Client: What stands out at this site on the target, a transcriptional regulator from Thiotrichaceae?

Consultant: A helical tryptophan, which the starting nanobody surrounds with framework and loop side chains. Every structure and binding outcome here is computed, not measured.

Client: Here are the sequences, each numbered sequentially, without antibody numbering.

Target: MRTLTISLMDSQSAMRDMRQSAIRAWKTGEYQDEALTYATPAQLFKVFTLERWEIIACLQQQAKPISLLELSRLLGVSTQHLQEDLDVLLAEGVVERNANGISTPYAAIHTDFTLKKAA

Starting nanobody: QVQLQESGGGLVQAGGSLRLSCAASGSTSNILLMGWYRQAPGKEREFVAAILVDGDTLYADSVKGRFTISRDNAKNTVYLQMNSLKPEDTAVYYCAVFTGGPGAGLYWGQGTQVTVSS

This is the structural model for those sequences.
């Protein structure tokens, strides 16, 4: 079972955290958590729109990879609009596409962020 | 998905030198470090050396001062210069990379044999 964590982190902190995680993984040979970070809430929500969350949820319920046409039917969305959303999700690595079809490897997606008043 | 190709292994006399190379291809944009592990017969795979994306290096104590890791960022290739080789360095050397983000993890090459004769 793979879990993706989506969170907010400024670029310097994200690089520092990834560096430390990579060193730990290298020294121990142990599994590391998969994470996707965005610098601002606006960047996060531009990627993870309502429609794109619906695509992810639909794919999580499928036992096997499915075609673009079948996904279009399940969601009631044109294949053109669906492809535009999928291109973004593919680029971020949240969904996959290969000869067998479209799928998501993540059984769970954990979102963990706090929107704070600027100091 | 990262594919790794090692080269440079072989048979060498104790005290000699070898240079290993490992080229990464595929989805290489999220590589955070590259480096080497080794596995001798009947032993567990052990860390040898790594180089981070920022150029910092890590070495196992057993190879410090004898091995040097370097990277050609333009080619996504890592090199391991092995000097003053000892029979106990005999092992299969595996190239590995660690990637971040979705699909984060360690990716392994097929290995290259290094044999140091006394």
């Amino acid at each position: 079972m793979r879990t993706l964590t989506i969170s907010l982190m400024d670029s310097q902190s994200a690089m520092r955290d990834m560096r430390q995680s990579a060193i730990r993984a290298w020294k121990t040979g142990e599994y590391q958590d998969e994470a996707l970070t965005y610098a601002t809430p606006a960047q996060l929500f531009k990627v993870f729109t309502l429609e794109r969350w619906e695509i992810i949820a639909c794919l999580q319920q499928q036992a096997k990879p499915i075609s673009l046409l079948e996904l279009s039917r399940l969601l009631g969305v044109s294949t053109q609009h669906l492809q535009e959303d999928l291109d973004v999700l593919l680029a971020e690595g949240v969904v996959e596409r290969n000869a067998n079809g479209i799928s998501t490897p993540y059984a769970a997606i954990h979102t963990d962020f706090t929107l704070k008043k600027a100091a | 998905q990262v594919q790794l190709q090692e080269s440079g292994g072989g048979l060498v006399q104790a005290g000699g030198s070898l240079r290993l190379s490992c080229a990464a291809s595929g989805s290489t944009s999220n590589i955070l470090l590259m480096g080497w592990y080794r596995q001798a017969p009947g032993k567990e795979r052990e860390f040898v050396a790594a180089i981070l994306v920022d150029g910092d290096t890590l070495y196992a104590d057993s190879v410090k001062g004898r091995f040097t890791i370097s990277r050609d960022n333009a080619k996504n290739t890592v090199y391991l210069q092995m000097n003053s080789l000892k029979p106990e360095d005999t092992a299969v050397y595996y190239c590995a990379v660690f990637t971040g983000g979705p699909g984060a993890g360690l990716y392994w090459g097929q290995g290259t044999q290094v044999t140091v004769s006394s």

Does the first edit, F98Y in the binder's CDR3, compromise recognition of the target?

Consultant: No, predicted recognition improves. F98 lies against target A22, A25 and Q32. Tyrosine keeps these contacts and also reaches S21, which may explain the gain. This becomes the baseline.

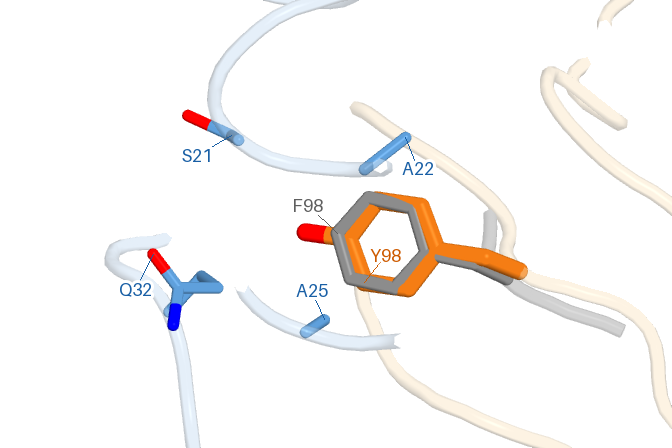
F98Y beside target S21, A22, A25 and Q32, with the old side chain gray, the new one orange and target residues blue. These views use one predicted model apiece and draw its polar contacts as dashes; a bond that most other predictions lack is treated as absent in the text.

Client: Does L33F, in CDR1, leave binding intact?

Consultant: No, predicted binding is badly impaired. L33 nestles against target A22 and the tryptophan, W26. Phenylalanine yields no reliable pose, perhaps because its ring is too bulky. The baseline keeps leucine.

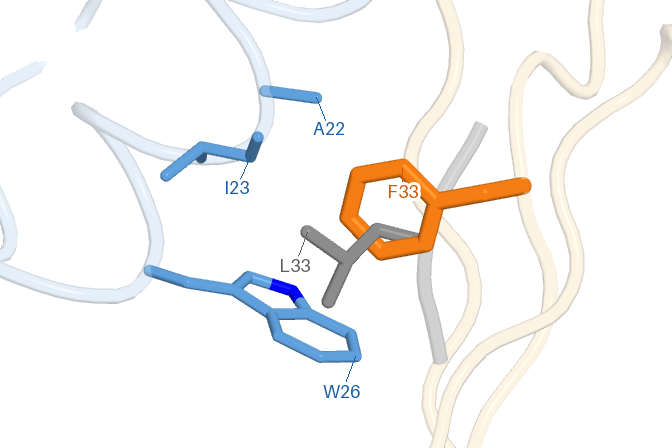
L33F near target A22, I23 and W26.

Client: Classify P102G, in CDR3, as affinity-enhancing, affinity-reducing or neutral.

Consultant: Affinity-reducing, by prediction. Proline touches target L4, L36 and G93. Glycine trades these contacts for a backbone hydrogen bond with target E92, apparently too little to replace the ring's packing and stiffness. Proline stays.

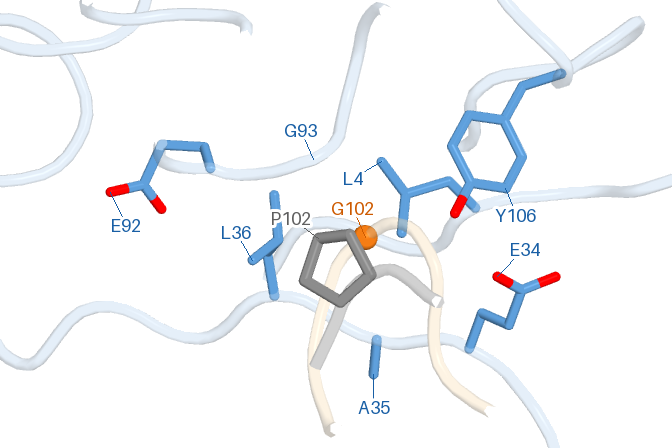
P102G near target L4, L36, E92 and G93.

Client: Would P102R hurt how this binder sticks?

Consultant: Yes, it's predicted to hurt. The variant cannot be placed with confidence. Target glutamates are nearby, but a long, charged side chain seems a poor substitute for the compact ring, so the baseline holds.

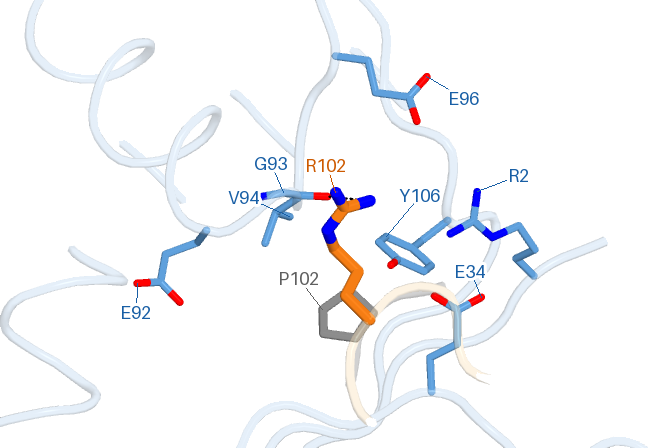
P102R near target R2, E34, E92 and E96.

Client: Does G101V, next door, compromise recognition?

Consultant: Yes, severely, in the prediction. G101 only grazes target E34 and A35, and valine leaves no dependable pose. Those faint contacts don't explain the loss, though branching close to the backbone might strain the loop. Valine is dropped.

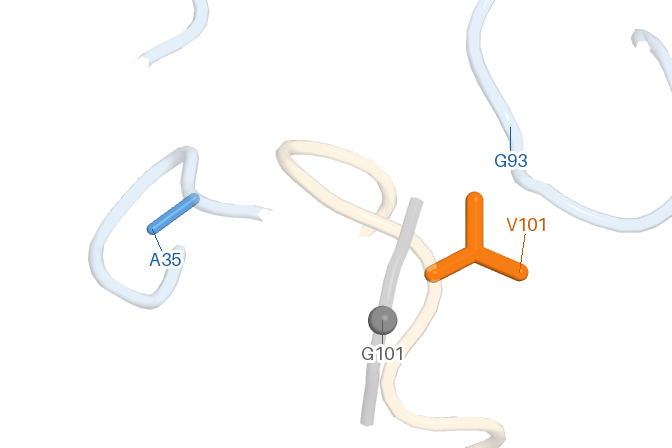
G101V near target A35 and G93.

Client: Do L32Y in CDR1 and A50S in CDR2 together leave binding intact?

Consultant: No, they impair predicted binding, and the pose becomes uncertain. L32 rests on target M18 and A22, and A50 on W26. Extra bulk or polarity could disturb these nonpolar contacts, but neither edit can be blamed individually. Neither is kept.

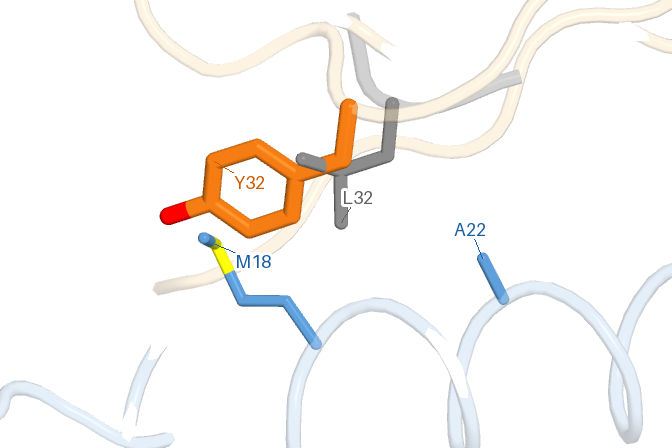
L32Y near target M18 and A22.

Client: How would you classify L52S, in CDR2?

Consultant: As strongly affinity-reducing in the model. L52 covers target R19 and I23, and serine gives no trustworthy pose. It is probably too short and polar to cover isoleucine and arginine's hydrocarbon stem. Leucine remains.

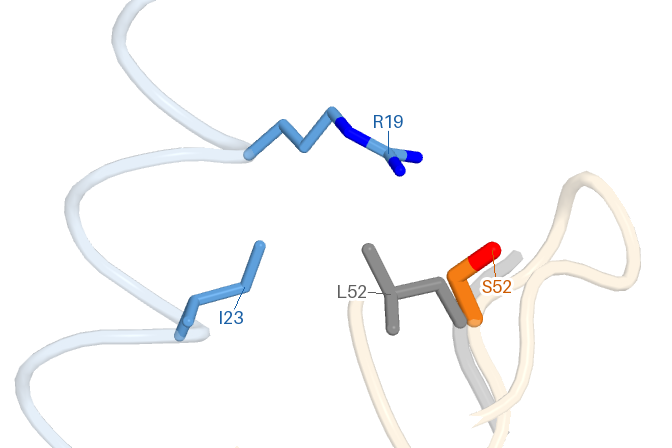
L52S laid onto the earlier design's pose, near target R19 and I23.

Client: Would G101Y with G103N, both in CDR3, hurt how it sticks?

Consultant: No, the prediction says they should help. Where glycine hardly made contact, Y101 lies against target L4, E34, L36, E92, G93 and Y106, and hydrogen-bonds to the backbone of E92 and V94. N103 keeps glycine's backbone bonds to target E34 and Y106 and adds a hydrogen bond to E96.

Elsewhere, binder A104 gains a backbone bond to target E34, and binder L106 reaches target G29. Binder Y98 loses Q32, while P102 gives up L4 and L36. Tyrosine may fill a patch that valine cannot reach, but the credit belongs to the pair. Both enter the baseline.

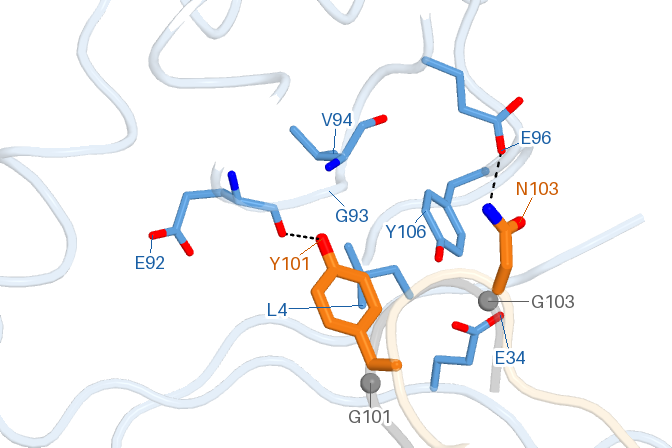
G101Y and G103N among target L4, E34, E92, G93, V94, E96 and Y106.

Client: Does the next step, A104G, compromise recognition?

Consultant: No, modelled recognition improves. Glycine loses alanine's packing against target E34 but keeps the backbone bonds to R2 and E34. Binder Y98 now touches W26, while binder L106 leaves G29. Removing the methyl may let CDR3 settle more comfortably. This is the new baseline.

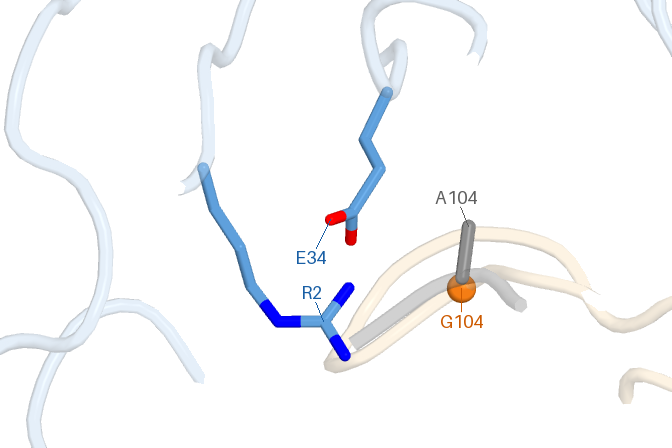
A104G beside target R2 and E34.

Client: Do A50V and P102L together leave binding intact?

Consultant: No, predicted binding suffers greatly, with no convincing pose. A50 touches target W26, and P102 now touches only G93. Valine might crowd the tryptophan, or leucine might alter the loop, but this step cannot separate them. Both are discarded.

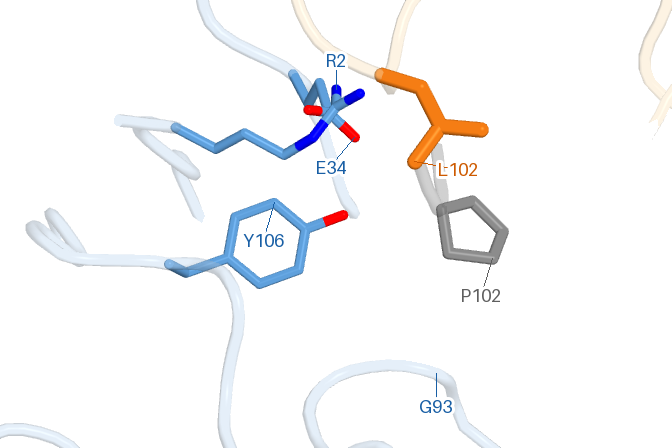
P102L laid onto the earlier design's pose, near target R2, E34, G93 and Y106.

Client: Classify L33F combined with Y98D.

Consultant: Strongly affinity-reducing, as computed, and the placement is unresolved. Both original side chains meet target A22 and W26, and Y98 also meets A25. Aspartate would put a charge against that nonpolar surface, but L33F was already damaging alone, so aspartate's share is unknown. The baseline stands.

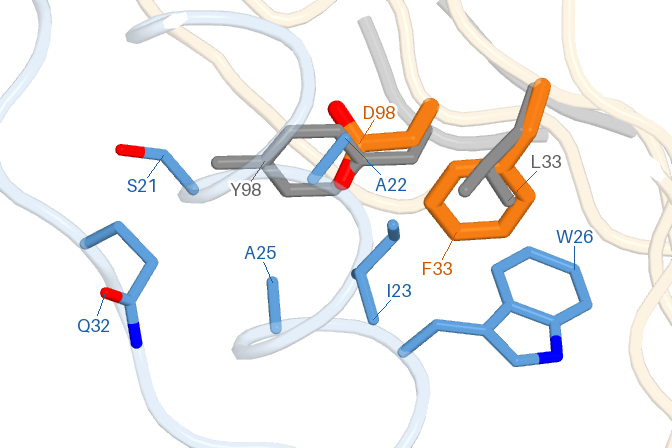
Y98D and L33F laid onto the earlier design's pose, near target A22, A25 and W26.

Client: Would L33N hurt how it sticks?

Consultant: Yes, it's expected to hurt. Asparagine only brushes target A22 and W26. Binder Y37 gains a hydrogen bond to the G29 backbone, and Y98 touches and hydrogen-bonds to S21. However, binder L32 loses A22, Y101 loses E34 and P102 loses G93. The new polar contacts apparently cannot repay the lost packing, so leucine stays.

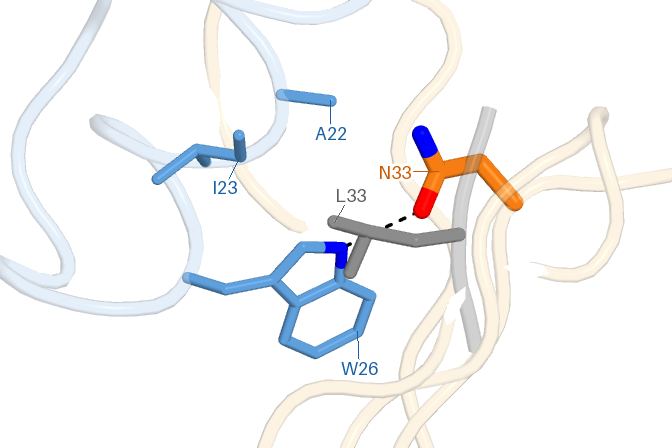
L33N near target A22, I23 and W26.

Client: Does L33Q compromise recognition?

Consultant: Yes, predicted recognition falls sharply, and no credible pose replaces leucine's fit against target A22 and W26. With phenylalanine and asparagine also faring worse, the spot seems to need both leucine's shape and its nonpolar character. The baseline is unchanged.

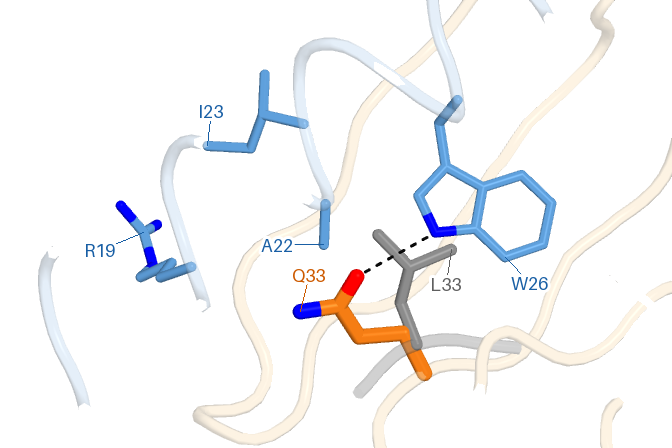
L33Q near target R19, A22, I23 and W26.

Client: Does P102G leave binding intact on the present baseline?

Consultant: No, it impairs modelled binding heavily this time, leaving the pose in doubt. Losing proline's contact with target G93 seems too little to explain that. With glycine also at binder position 104, the loop may become too flexible. Proline is retained.

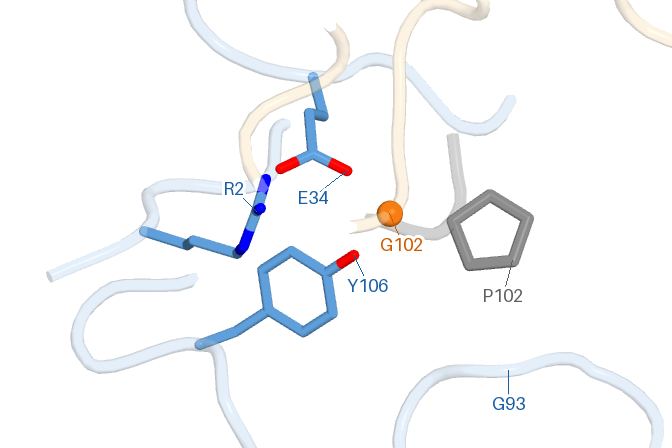
P102G laid onto the earlier design's pose, near target R2, E34, G93 and Y106.

Client: Where would you class L106K, in CDR3?

Consultant: As strongly affinity-reducing, by prediction. Binder L106 leans on target W26, and lysine gives no secure pose. A charged tip probably suits that nonpolar enclosure poorly, so the edit is set aside.

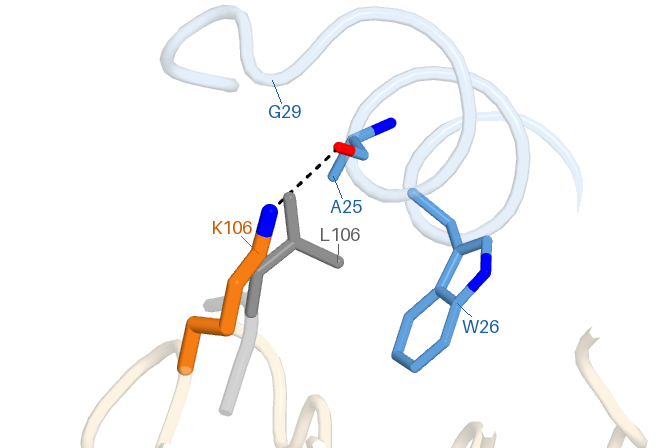
L106K near target A25, W26 and G29.

Client: Would L52M hurt how it sticks?

Consultant: No, the prediction suggests no real effect. Methionine covers target R19 and I23 as leucine does, and binder L106 regains G29. Given the serine result, sufficient nonpolar bulk seems to be what counts here. With no clear gain, the baseline keeps leucine.

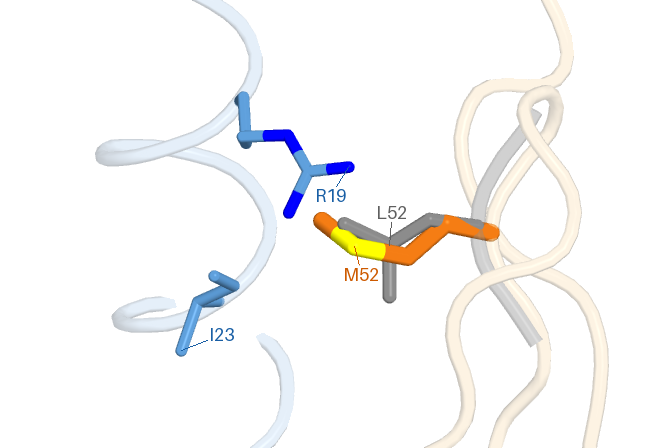
L52M beside target R19 and I23.

Client: Which design comes out best?

Consultant: The one carrying F98Y, G101Y, G103N and A104G. It is predicted to bind far better than the start, though confidence in its interface is moderate.

Final nanobody: QVQLQESGGGLVQAGGSLRLSCAASGSTSNILLMGWYRQAPGKEREFVAAILVDGDTLYADSVKGRFTISRDNAKNTVYLQMNSLKPEDTAVYYCAVYTGYPNGGLYWGQGTQVTVSS

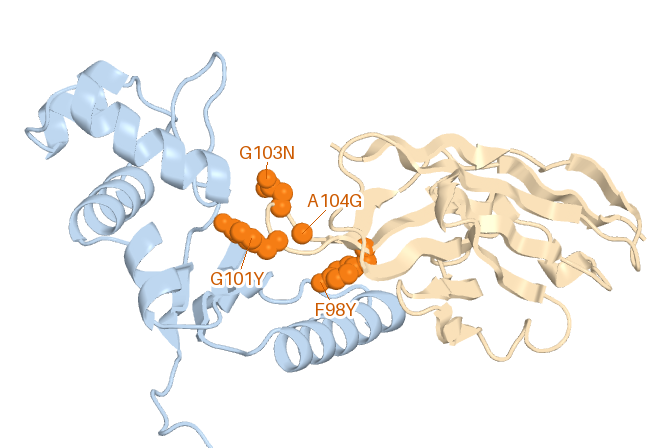
The whole final complex, with the target pale blue, the binder pale orange and side chains that differ from the start as orange spheres.

Client: So what does this target want from a binder?

Consultant: The predictions favor a close, nonpolar enclosure for target W26, supplied by binder L33, Y37, F47, A50, A96, Y98 and L106. Binder L32 covers M18 and A22, and leucine or methionine at 52 covers R19 and I23. Binder D54 and D56 form salt bridges with R19, though no step tests them.

In CDR3, they favor tyrosine at 98, Y101 paired with N103 against the target's strands and adjoining loops, proline at 102 and glycine at 104, with backbone bonds to target R2, E34 and Y106. They argue against aromatic or polar replacements at binder 33, serine at 52, valine at 101, lysine at 106 and giving up the proline at 102.